Editing an antibody Fv against a UPF0033 domain-containing protein

A valine on one strand of the target, a UPF0033 domain-containing protein, stood out at the binding site because the starting antibody both rested against it and hydrogen-bonded to its backbone. The site ran along that strand, where hydrophobic residues mingled with glutamates, and onto a neighbouring helix. Every structure, gain, loss and tie described here was computed rather than measured.

Target sequence: MKIDKKIDIRGEVCPYTFVKSKLAIEEINPGEVLEVVVDHLPAVENVPRSLENEGHEILEVSKISDEGWKIVVRKKE

Starting Fv: VH: QVQLVQSGAEVKKPGASVKVSCKASGYLFSWYGTHWVRQAPGQGLEWMGYIIPHKGEIKYNEKFKGKATMTSDTSASTAYMELSSLRSDDTAVYYCARTLLVTTYLLAYWGQGTTVTVSS VL: DIVMTQSPSTLSASVGDRVTITCKASQSIDDELAWYQQKPGKAPKLLISDASTLQSGVPSRFSGSGSGTEFTLTISSLQPDDFATYFCQQYYTSSVTFGQGTKLEIK

Modelled complex:
């Protein structure tokens, strides 16, 4: 899968994990794909839900290591 | 890493019920579809349906409506499938599988299977 | 439901042979077709997605082709590890269906 933008926000906590994810998705074009890396466990659940509530399409939420999770999202049209 | 670990083999008599579990790890369980697929001895793969917990969505293959009931426990990252009114032709291996992506129906990750044997 | 028809049902071949397995859909499924390998007592293993995309860790002797209604899985030079049962699956609709399987046996 092609990733158009990637941000690594490990070390951040809510609400800054969502704020930074929202700013990042605003920087890409509709239909493009953002990858977000987090290590804050509440963000793993909250960020995908918040991005979906804004109309974006969640493609993946999976563990990449003991200290990280990736969230992959397609920007809405 | 994505893992699906299923409950152990079951031997049942006709008319009984069985509940098979599928414990997920390595991903956010509630966002992905968990599918159930059966394989009778020496036979092919037969799709039974899926559950997508965060959407509250369950779909059954029409053949298994009334036979199979799929549920989940998101806090335990576990999917369940219950088979009721078992008959000898329900003898099969039952697999759970997770889709490749949240948005696809492609079955990329499979549990080890649970053998259910129904004998008189 | 979309009916997937595999052929042949059984195929006997020798190590080093080139083999081809065919899957036909009852309606167009674009390229939304997967191929699986299954060995006795094991769960199916995904080999190919989107008709032709080889999955990570799958040997390059496996290839897939086709679109619409006709699809093929090819093994260019059969190895001992390749004797197994192969299934196609459509995922074009939420009511997924499998082909009936092709058993690849040693000759």
């Amino acid at each position: 899968m092609k990733i158009d933008k990637k941000i690594d926000i490990r070390g951040e906590v809510c609400p800054y994990t969502f704020v930074k994810s929202k700013l990042a998705i605003e920087e890409i074009n509709p239909g493009e794909v953002l990858e977000v890396v987090v290590d804050h466990l509440p963000a793993v659940e909250n960020v995908p839900r918040s991005l979906e509530n804004e109309g974006h399409e969640i493609l993946e939420v999976s563990k990449i290591s003991d200290e990280g999770w990736k969230i992959v999202v397609r920007k809405k049209e | 890493q994505v893992q699906l670990v299923q409950s152990g083999a079951e031997v049942k008599k006709p008319g009984a019920s069985v509940k098979v579990s599928c414990k997920a790890s390595g991903y956010l369980f509630s966002w992905y579809g968990t599918h159930w697929v059966r394989q009778a001895p020496g036979q092919g793969l037969e799709w039974m349906g899926y559950i997508i917990p965060h959407k509250g969505e369950i779909k059954y293959n029409e053949k298994f409506k009334g036979k199979a009931t799929m549920t989940s426990d998101t806090s335990a990252s576990t999917a369940y499938m219950e088979l009721s009114s078992l008959r000898s032709d329900d003898t099969a291996v039952y697999y759970c599988a997770r889709t490749l992506l949240v948005t696809t129906y492609l079955l990329a990750y499979w549990g080890q299977g649970t053998t259910v044997t129904v004998s008189s | 439901d979309i009916v997937m028809t595999q052929s042949p049902s059984t195929l006997s071949a020798s190590v080093g042979d080139r083999v081809t397995i065919t899957c036909k859909a009852s309606q167009s499924i674009d390229d939304e077709l997967a191929w699986y390998q299954q060995k006795p007592g094991k769960a199916p293993k995904l080999l190919i997605s989107d008709a032709s995309t080889l999955q990570s860790g799958v040997p390059s002797r496996f290839s897939g082709s086709g679109s619409g209604t006709e699809f093929t899985l090819t093994i260019s030079s059969l190895q001992p590890d390749d004797f197994a049962t192969y299934f196609c699956q459509q995922y074009y609709t939420s009511s997924v269906t499998f082909g009936q399987g092709t058993k690849l046996e040693i000759k």

Antibody residues carry H: for the heavy chain or L: for the light chain, and target residues have no prefix. Numbering is sequential along each chain. Each candidate was built from and compared with the best design so far, called the incumbent.

At the start, CDR-H1 made backbone hydrogen bonds with Val61 and Lys63, and CDR-H3 did likewise with Leu59. H:Trp31 and H:His54 reached the helix.

Candidate 1. H:Tyr27→Thr/H:Trp31→Lys/H:Tyr32→Leu replaced the aromatics at three CDR-H1 positions. H:Tyr27 had touched Ser62, while H:Trp31 had covered Pro48, Arg49, Glu52 and Ile58. H:Tyr32 had leaned on Glu60 and hydrogen-bonded to the Val61 backbone. The variant behaved as a severely compromised binder in the prediction. No reliable binding position emerged, perhaps because so much aromatic surface was gone, though no single edit could be blamed.

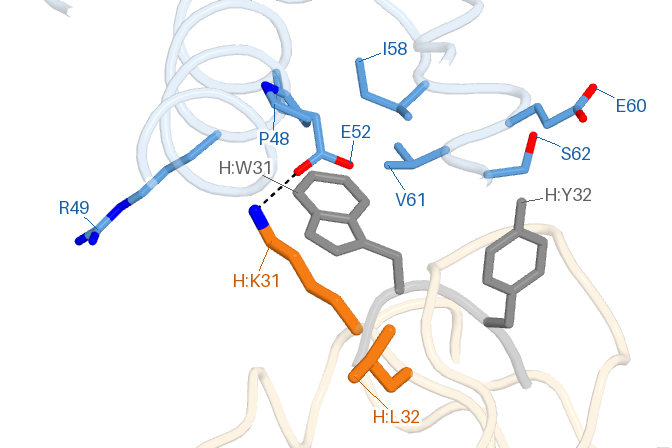
H:Trp31→Lys/H:Tyr32→Leu is shown near Pro48, Arg49, Ile58 and Glu60, with old side chains in gray, new ones in orange and target residues in blue. Throughout, dashed lines are the polar contacts of just the one model drawn; the text follows the consensus of the predictions, so the two can differ.

Candidate 2. H:Tyr27→Asn exchanged the ring lying against Ser62 for a small amide. In silico, the edit sharply lowered affinity for the target. The antibody could no longer be placed with confidence, so its new contacts were unknown. The ring may have supported the shape of CDR-H1 as well as touching the target.

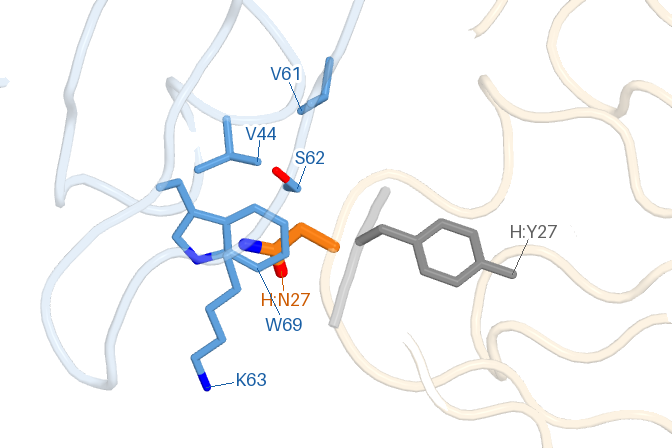
H:Tyr27→Asn is overlaid on the incumbent's pose beside Val61, Ser62, Lys63 and Trp69.

Candidate 3. H:Tyr27→Met/H:Trp31→His/H:Val102→Phe changed the Ser62 contact, the ring facing the helix, and a CDR-H3 valine that had nestled against Ile58 and Leu59 while bonding to the Leu59 backbone. The predicted outcome was a greatly destabilized complex. Its geometry was uncertain. Losing H:Tyr27 could have been enough, but the smaller histidine or bulkier phenylalanine may have contributed.

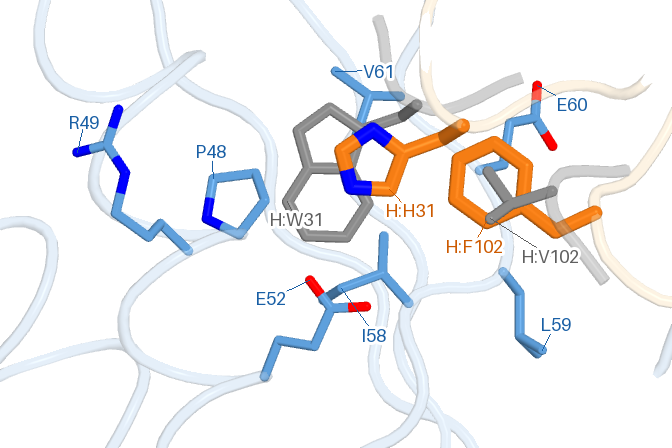
H:Trp31→His/H:Val102→Phe appears with Pro48, Arg49, Glu52, Ile58 and Leu59.

Candidate 4. H:Tyr32→Met put a flexible chain in place of the phenol that had met Glu60 and the Val61 backbone. The thing to know about this edit is that it weakened the modelled interaction. Methionine found no lasting contact with the target, which suggested that a flat, rigid ring filled this space better.

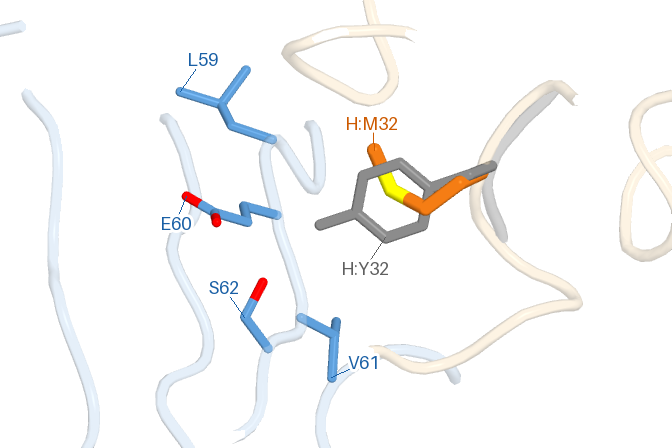
H:Tyr32→Met is drawn beside Leu59, Glu60, Val61 and Ser62.

Candidate 5. H:Thr103→Lys introduced a positive charge into CDR-H3, where threonine had touched Glu57 and Leu59. The edit was expected to weaken the complex. Lysine still lay against Glu57, but it formed no salt bridge and lost Leu59. A short, branched side chain apparently fitted better, despite the opposite charge nearby.

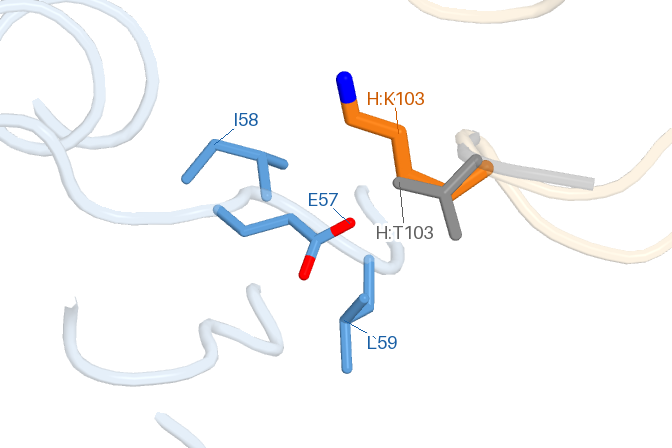
H:Thr103→Lys is shown with Glu57, Ile58 and Leu59.

Candidate 6. H:Leu28→Pro/H:Tyr32→Phe/H:Val102→Ile altered residues along the target strand. H:Leu28 had packed against Val61 and paired with its backbone, H:Tyr32 had engaged Glu60 and Val61, and H:Val102 had met Ile58 and Leu59. The variant was predicted to be a much poorer binder. It had no dependable pose. Proline lacks a backbone amide hydrogen and may have broken the pairing with Val61, although its effect was not isolated.

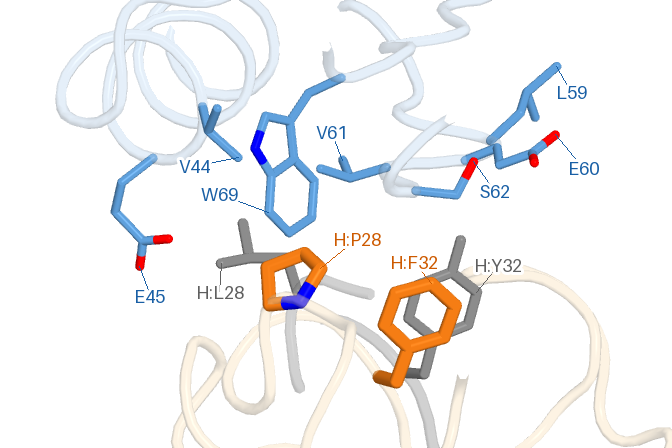
H:Leu28→Pro/H:Tyr32→Phe appears near Val44, Glu45, Glu60 and Val61.

Candidate 7. H:Ile52→Gln placed a polar side chain at a CDR-H2 position that had no regular contact with the target. In silico, the edit raised affinity, and this candidate became the incumbent. Glutamine also stayed off the target, but nearby H:His54 gained packing against Glu52, while H:Val102 lost its contact with Ile58. The benefit was probably indirect, perhaps through an adjustment of CDR-H2.

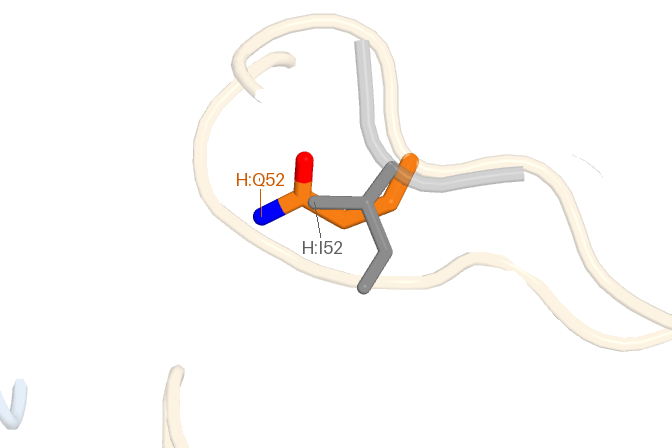
H:Ile52→Gln is shown with no target residue close enough to draw.

Candidate 8. L:Ser94→Asp added a negative charge to CDR-L3, at a serine that had not engaged the target. The computed outcome was an essentially unchanged complex, so the incumbent stayed. Aspartate likewise found no partner on the target, as might be expected outside the interface.

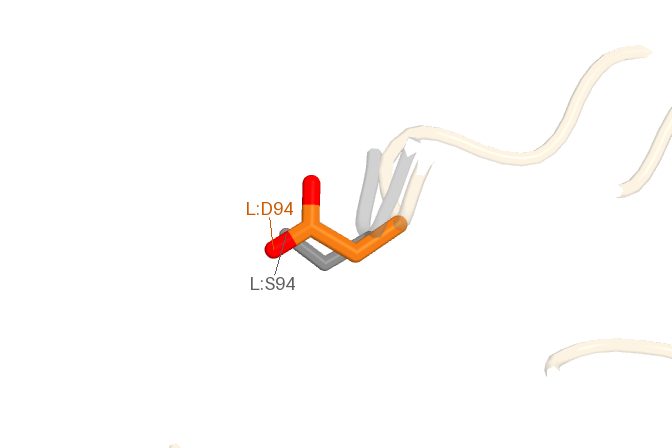
L:Ser94→Asp is shown without target residues, none being near enough to include.

Candidate 9. H:Trp31→Phe shrank the aromatic group that had covered Pro48, Arg49, Glu52 and Ile58. The key point is that it strengthened the predicted interaction, and it was carried forward with H:Ile52→Gln. Phenylalanine gave up Glu52 but kept the others, and H:Val102 regained Ile58. The smaller hydrophobic ring may have fitted more neatly between helix and strand.

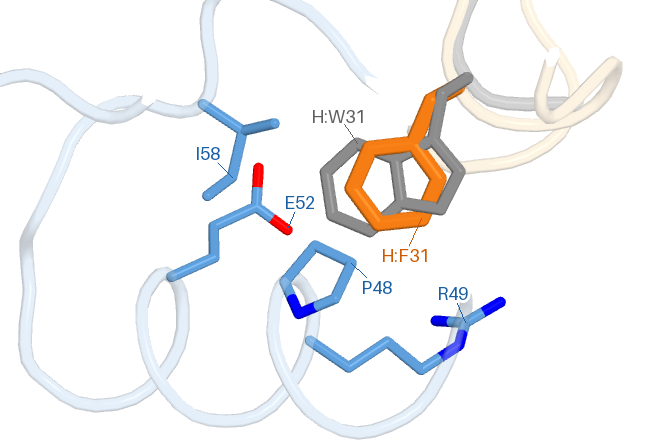
H:Trp31→Phe is drawn among Pro48, Arg49, Glu52 and Ile58.

Candidate 10. H:Tyr32→Phe/L:Ser52→Thr/L:Ser94→Asp removed the hydroxyl from the tyrosine that had engaged Glu60 and Val61, and changed two serines outside the interface. Together the edits were expected to strengthen the complex, and all three entered the incumbent. Phenylalanine stayed against Glu60 without the Val61 hydrogen bond, and neither light-chain residue held a target contact. Meanwhile, H:Arg98 formed a salt bridge with Glu60, and H:Leu101 reached Leu59. Removing the hydroxyl may have allowed this rearrangement, but the credit belonged to the set, since only the previously neutral L:Ser94→Asp had been tried alone.

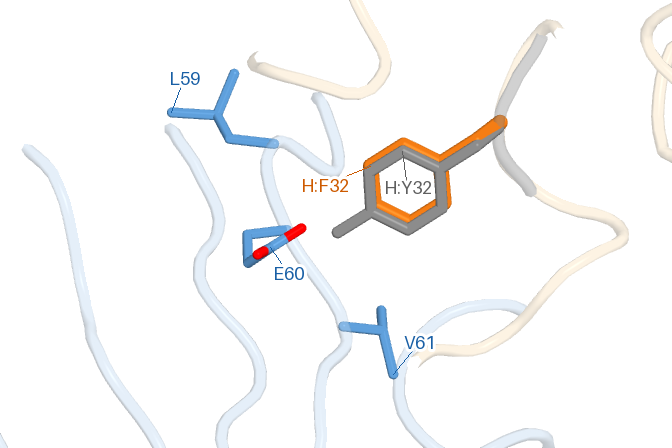
H:Tyr32→Phe appears beside Leu59, Glu60 and Val61.

Candidate 11. H:Leu28→Asn put an amide in place of the leucine that now rested on Glu45 and Val61 and bonded to the Val61 backbone. In the model, the variant behaved as a badly compromised binder. Asparagine kept the Val61 interactions and added hydrogen bonds to Glu45 and the Val44 backbone, but the packing against Glu45 disappeared and H:Leu101 lost Leu59. The new bonds probably failed to repay the loss of hydrophobic contact and the cost of stripping water from an amide.

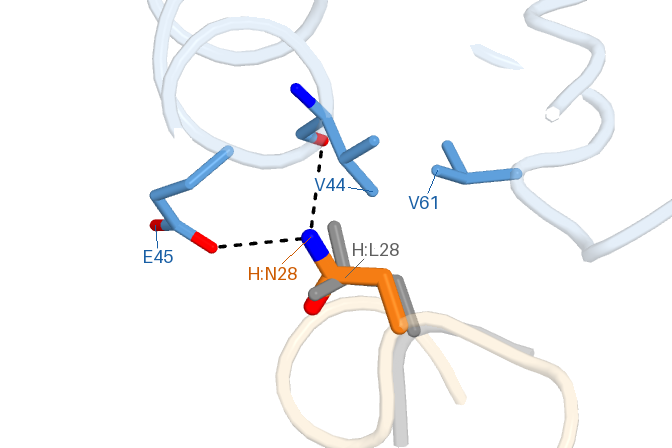
H:Leu28→Asn is shown with Val44, Glu45 and Val61.

Candidate 12. H:Leu101→Asp set a carboxylate where the CDR-H3 leucine had lain against Met1 and Leu59. In silico, affinity fell steeply. Aspartate only grazed those residues, and H:Leu28 lost Glu45. A short, charged side chain was likely a poor match for this greasy patch, especially beside an acidic strand.

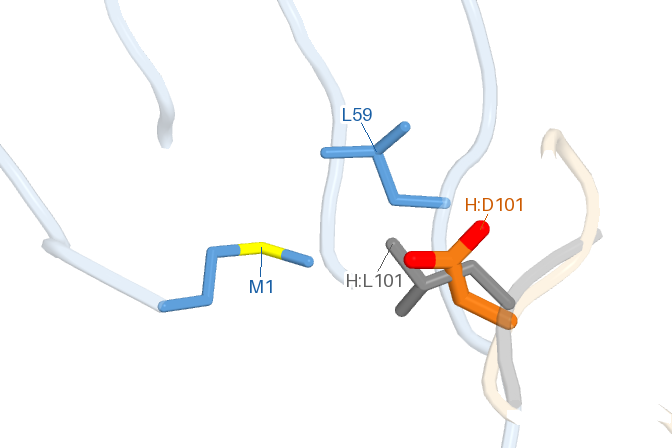
H:Leu101→Asp is drawn next to Met1 and Leu59.

Candidate 13. H:Gly26→Ala/H:Tyr27→Glu/H:Phe32→Tyr changed the glycine paired with the Lys63 backbone and the rings against Ser62 and Glu60. The predicted outcome was a far less stable complex. No trustworthy arrangement of the partners was found. Because earlier incumbents had accommodated H:Tyr32, suspicion fell more on losing the H:Tyr27 ring or the glycine's backbone freedom.

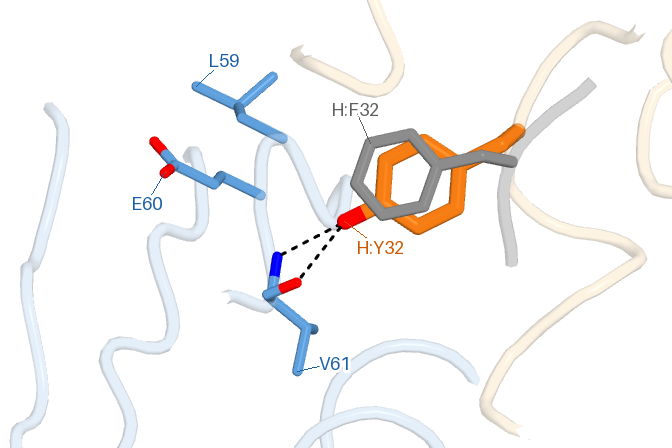
H:Phe32→Tyr appears with Leu59, Glu60 and Val61.

Candidate 14. H:Thr103→Lys was tried on the current incumbent, whose threonine still touched Glu57 and Leu59. What mattered here was that it greatly weakened the modelled interaction. Lysine again lost Leu59 and this time scarcely reached Glu57. A loss in both backgrounds suggested that this position depended more on compact shape than on charge.

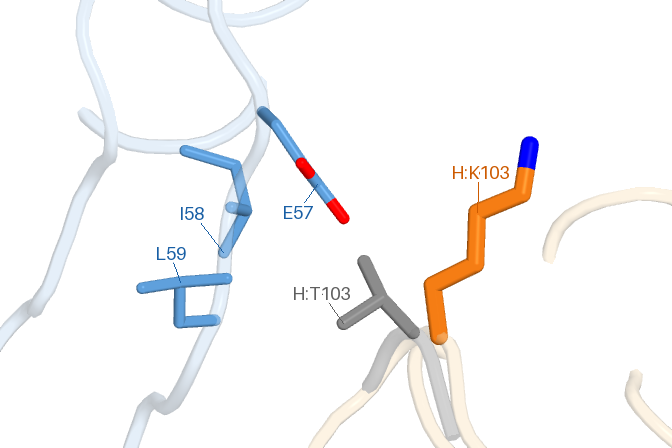
H:Thr103→Lys is drawn alongside Glu57, Ile58 and Leu59.

Candidate 15. H:Phe31→Asp/H:Val102→Tyr/H:Thr103→Trp replaced the ring on Pro48, Arg49 and Ile58 with an acid, and enlarged the residues lying along Glu57, Ile58 and Leu59. The combination was expected to weaken the complex severely. The pose was too uncertain for contacts to be read. Lost packing at the helix and crowding along the strand were both plausible, but could not be separated.

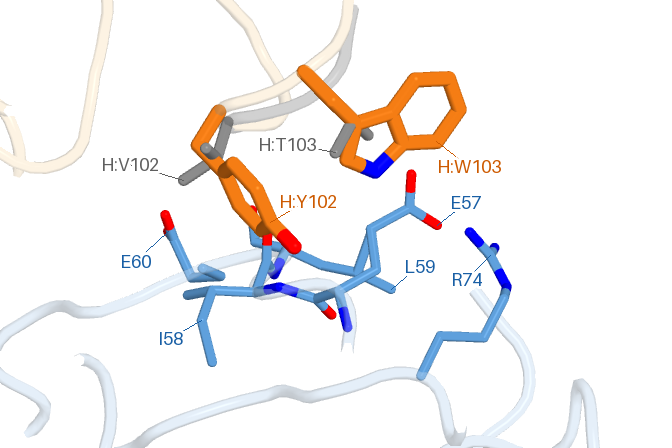
H:Val102→Tyr/H:Thr103→Trp is overlaid on the incumbent's pose near Glu57, Ile58, Leu59 and Arg74.

The best design overall was candidate 10, which carried H:Trp31→Phe/H:Tyr32→Phe/H:Ile52→Gln/L:Ser52→Thr/L:Ser94→Asp. It was predicted to bind far better than the starting Fv, and its interface was modelled with confidence.

Final Fv: VH: QVQLVQSGAEVKKPGASVKVSCKASGYLFSFFGTHWVRQAPGQGLEWMGYIQPHKGEIKYNEKFKGKATMTSDTSASTAYMELSSLRSDDTAVYYCARTLLVTTYLLAYWGQGTTVTVSS VL: DIVMTQSPSTLSASVGDRVTITCKASQSIDDELAWYQQKPGKAPKLLISDATTLQSGVPSRFSGSGSGTEFTLTISSLQPDDFATYFCQQYYTDSVTFGQGTKLEIK

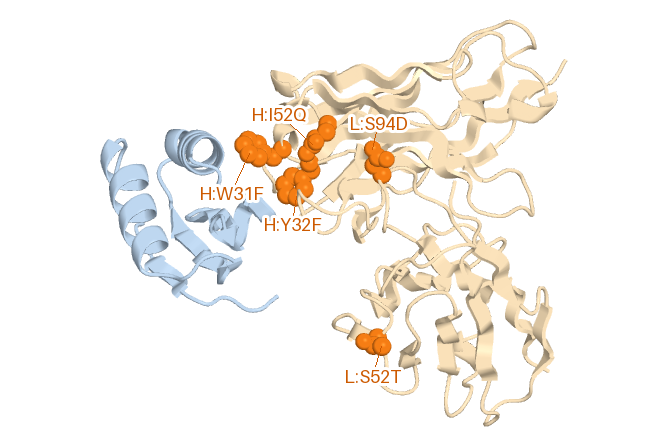
The whole final complex is shown with the target in pale blue, the antibody in pale orange and the side chains that differ from the start as orange spheres.

The predictions favored a binder that followed the target strand with backbone hydrogen bonds, from H:Gly26 to Lys63, H:Leu28 to Val61 and H:Val102 to Leu59. Around these they favored aromatic rings, with H:Tyr27 against Ser62, H:Phe31 against Pro48, Arg49 and Ile58, and H:Phe32 against Glu60. Hydrophobic side chains suited H:Leu28 and H:Leu101, and compact, branched ones were retained at H:Val102 and H:Thr103. Polar support came from H:Arg98 pairing with Glu60 and H:His54 bonding to Arg49 and Glu52, with H:Gln52 apparently helping indirectly.

The predictions disfavored polar replacements for either leucine, lysine in place of H:Thr103, and loss of the ring at H:Tyr27 or H:Phe32. Proline in the paired stretch of CDR-H1, polar substitutes for H:Phe31 and large aromatics at H:Val102 or H:Thr103 also looked risky, although these were seen only in combination with other edits.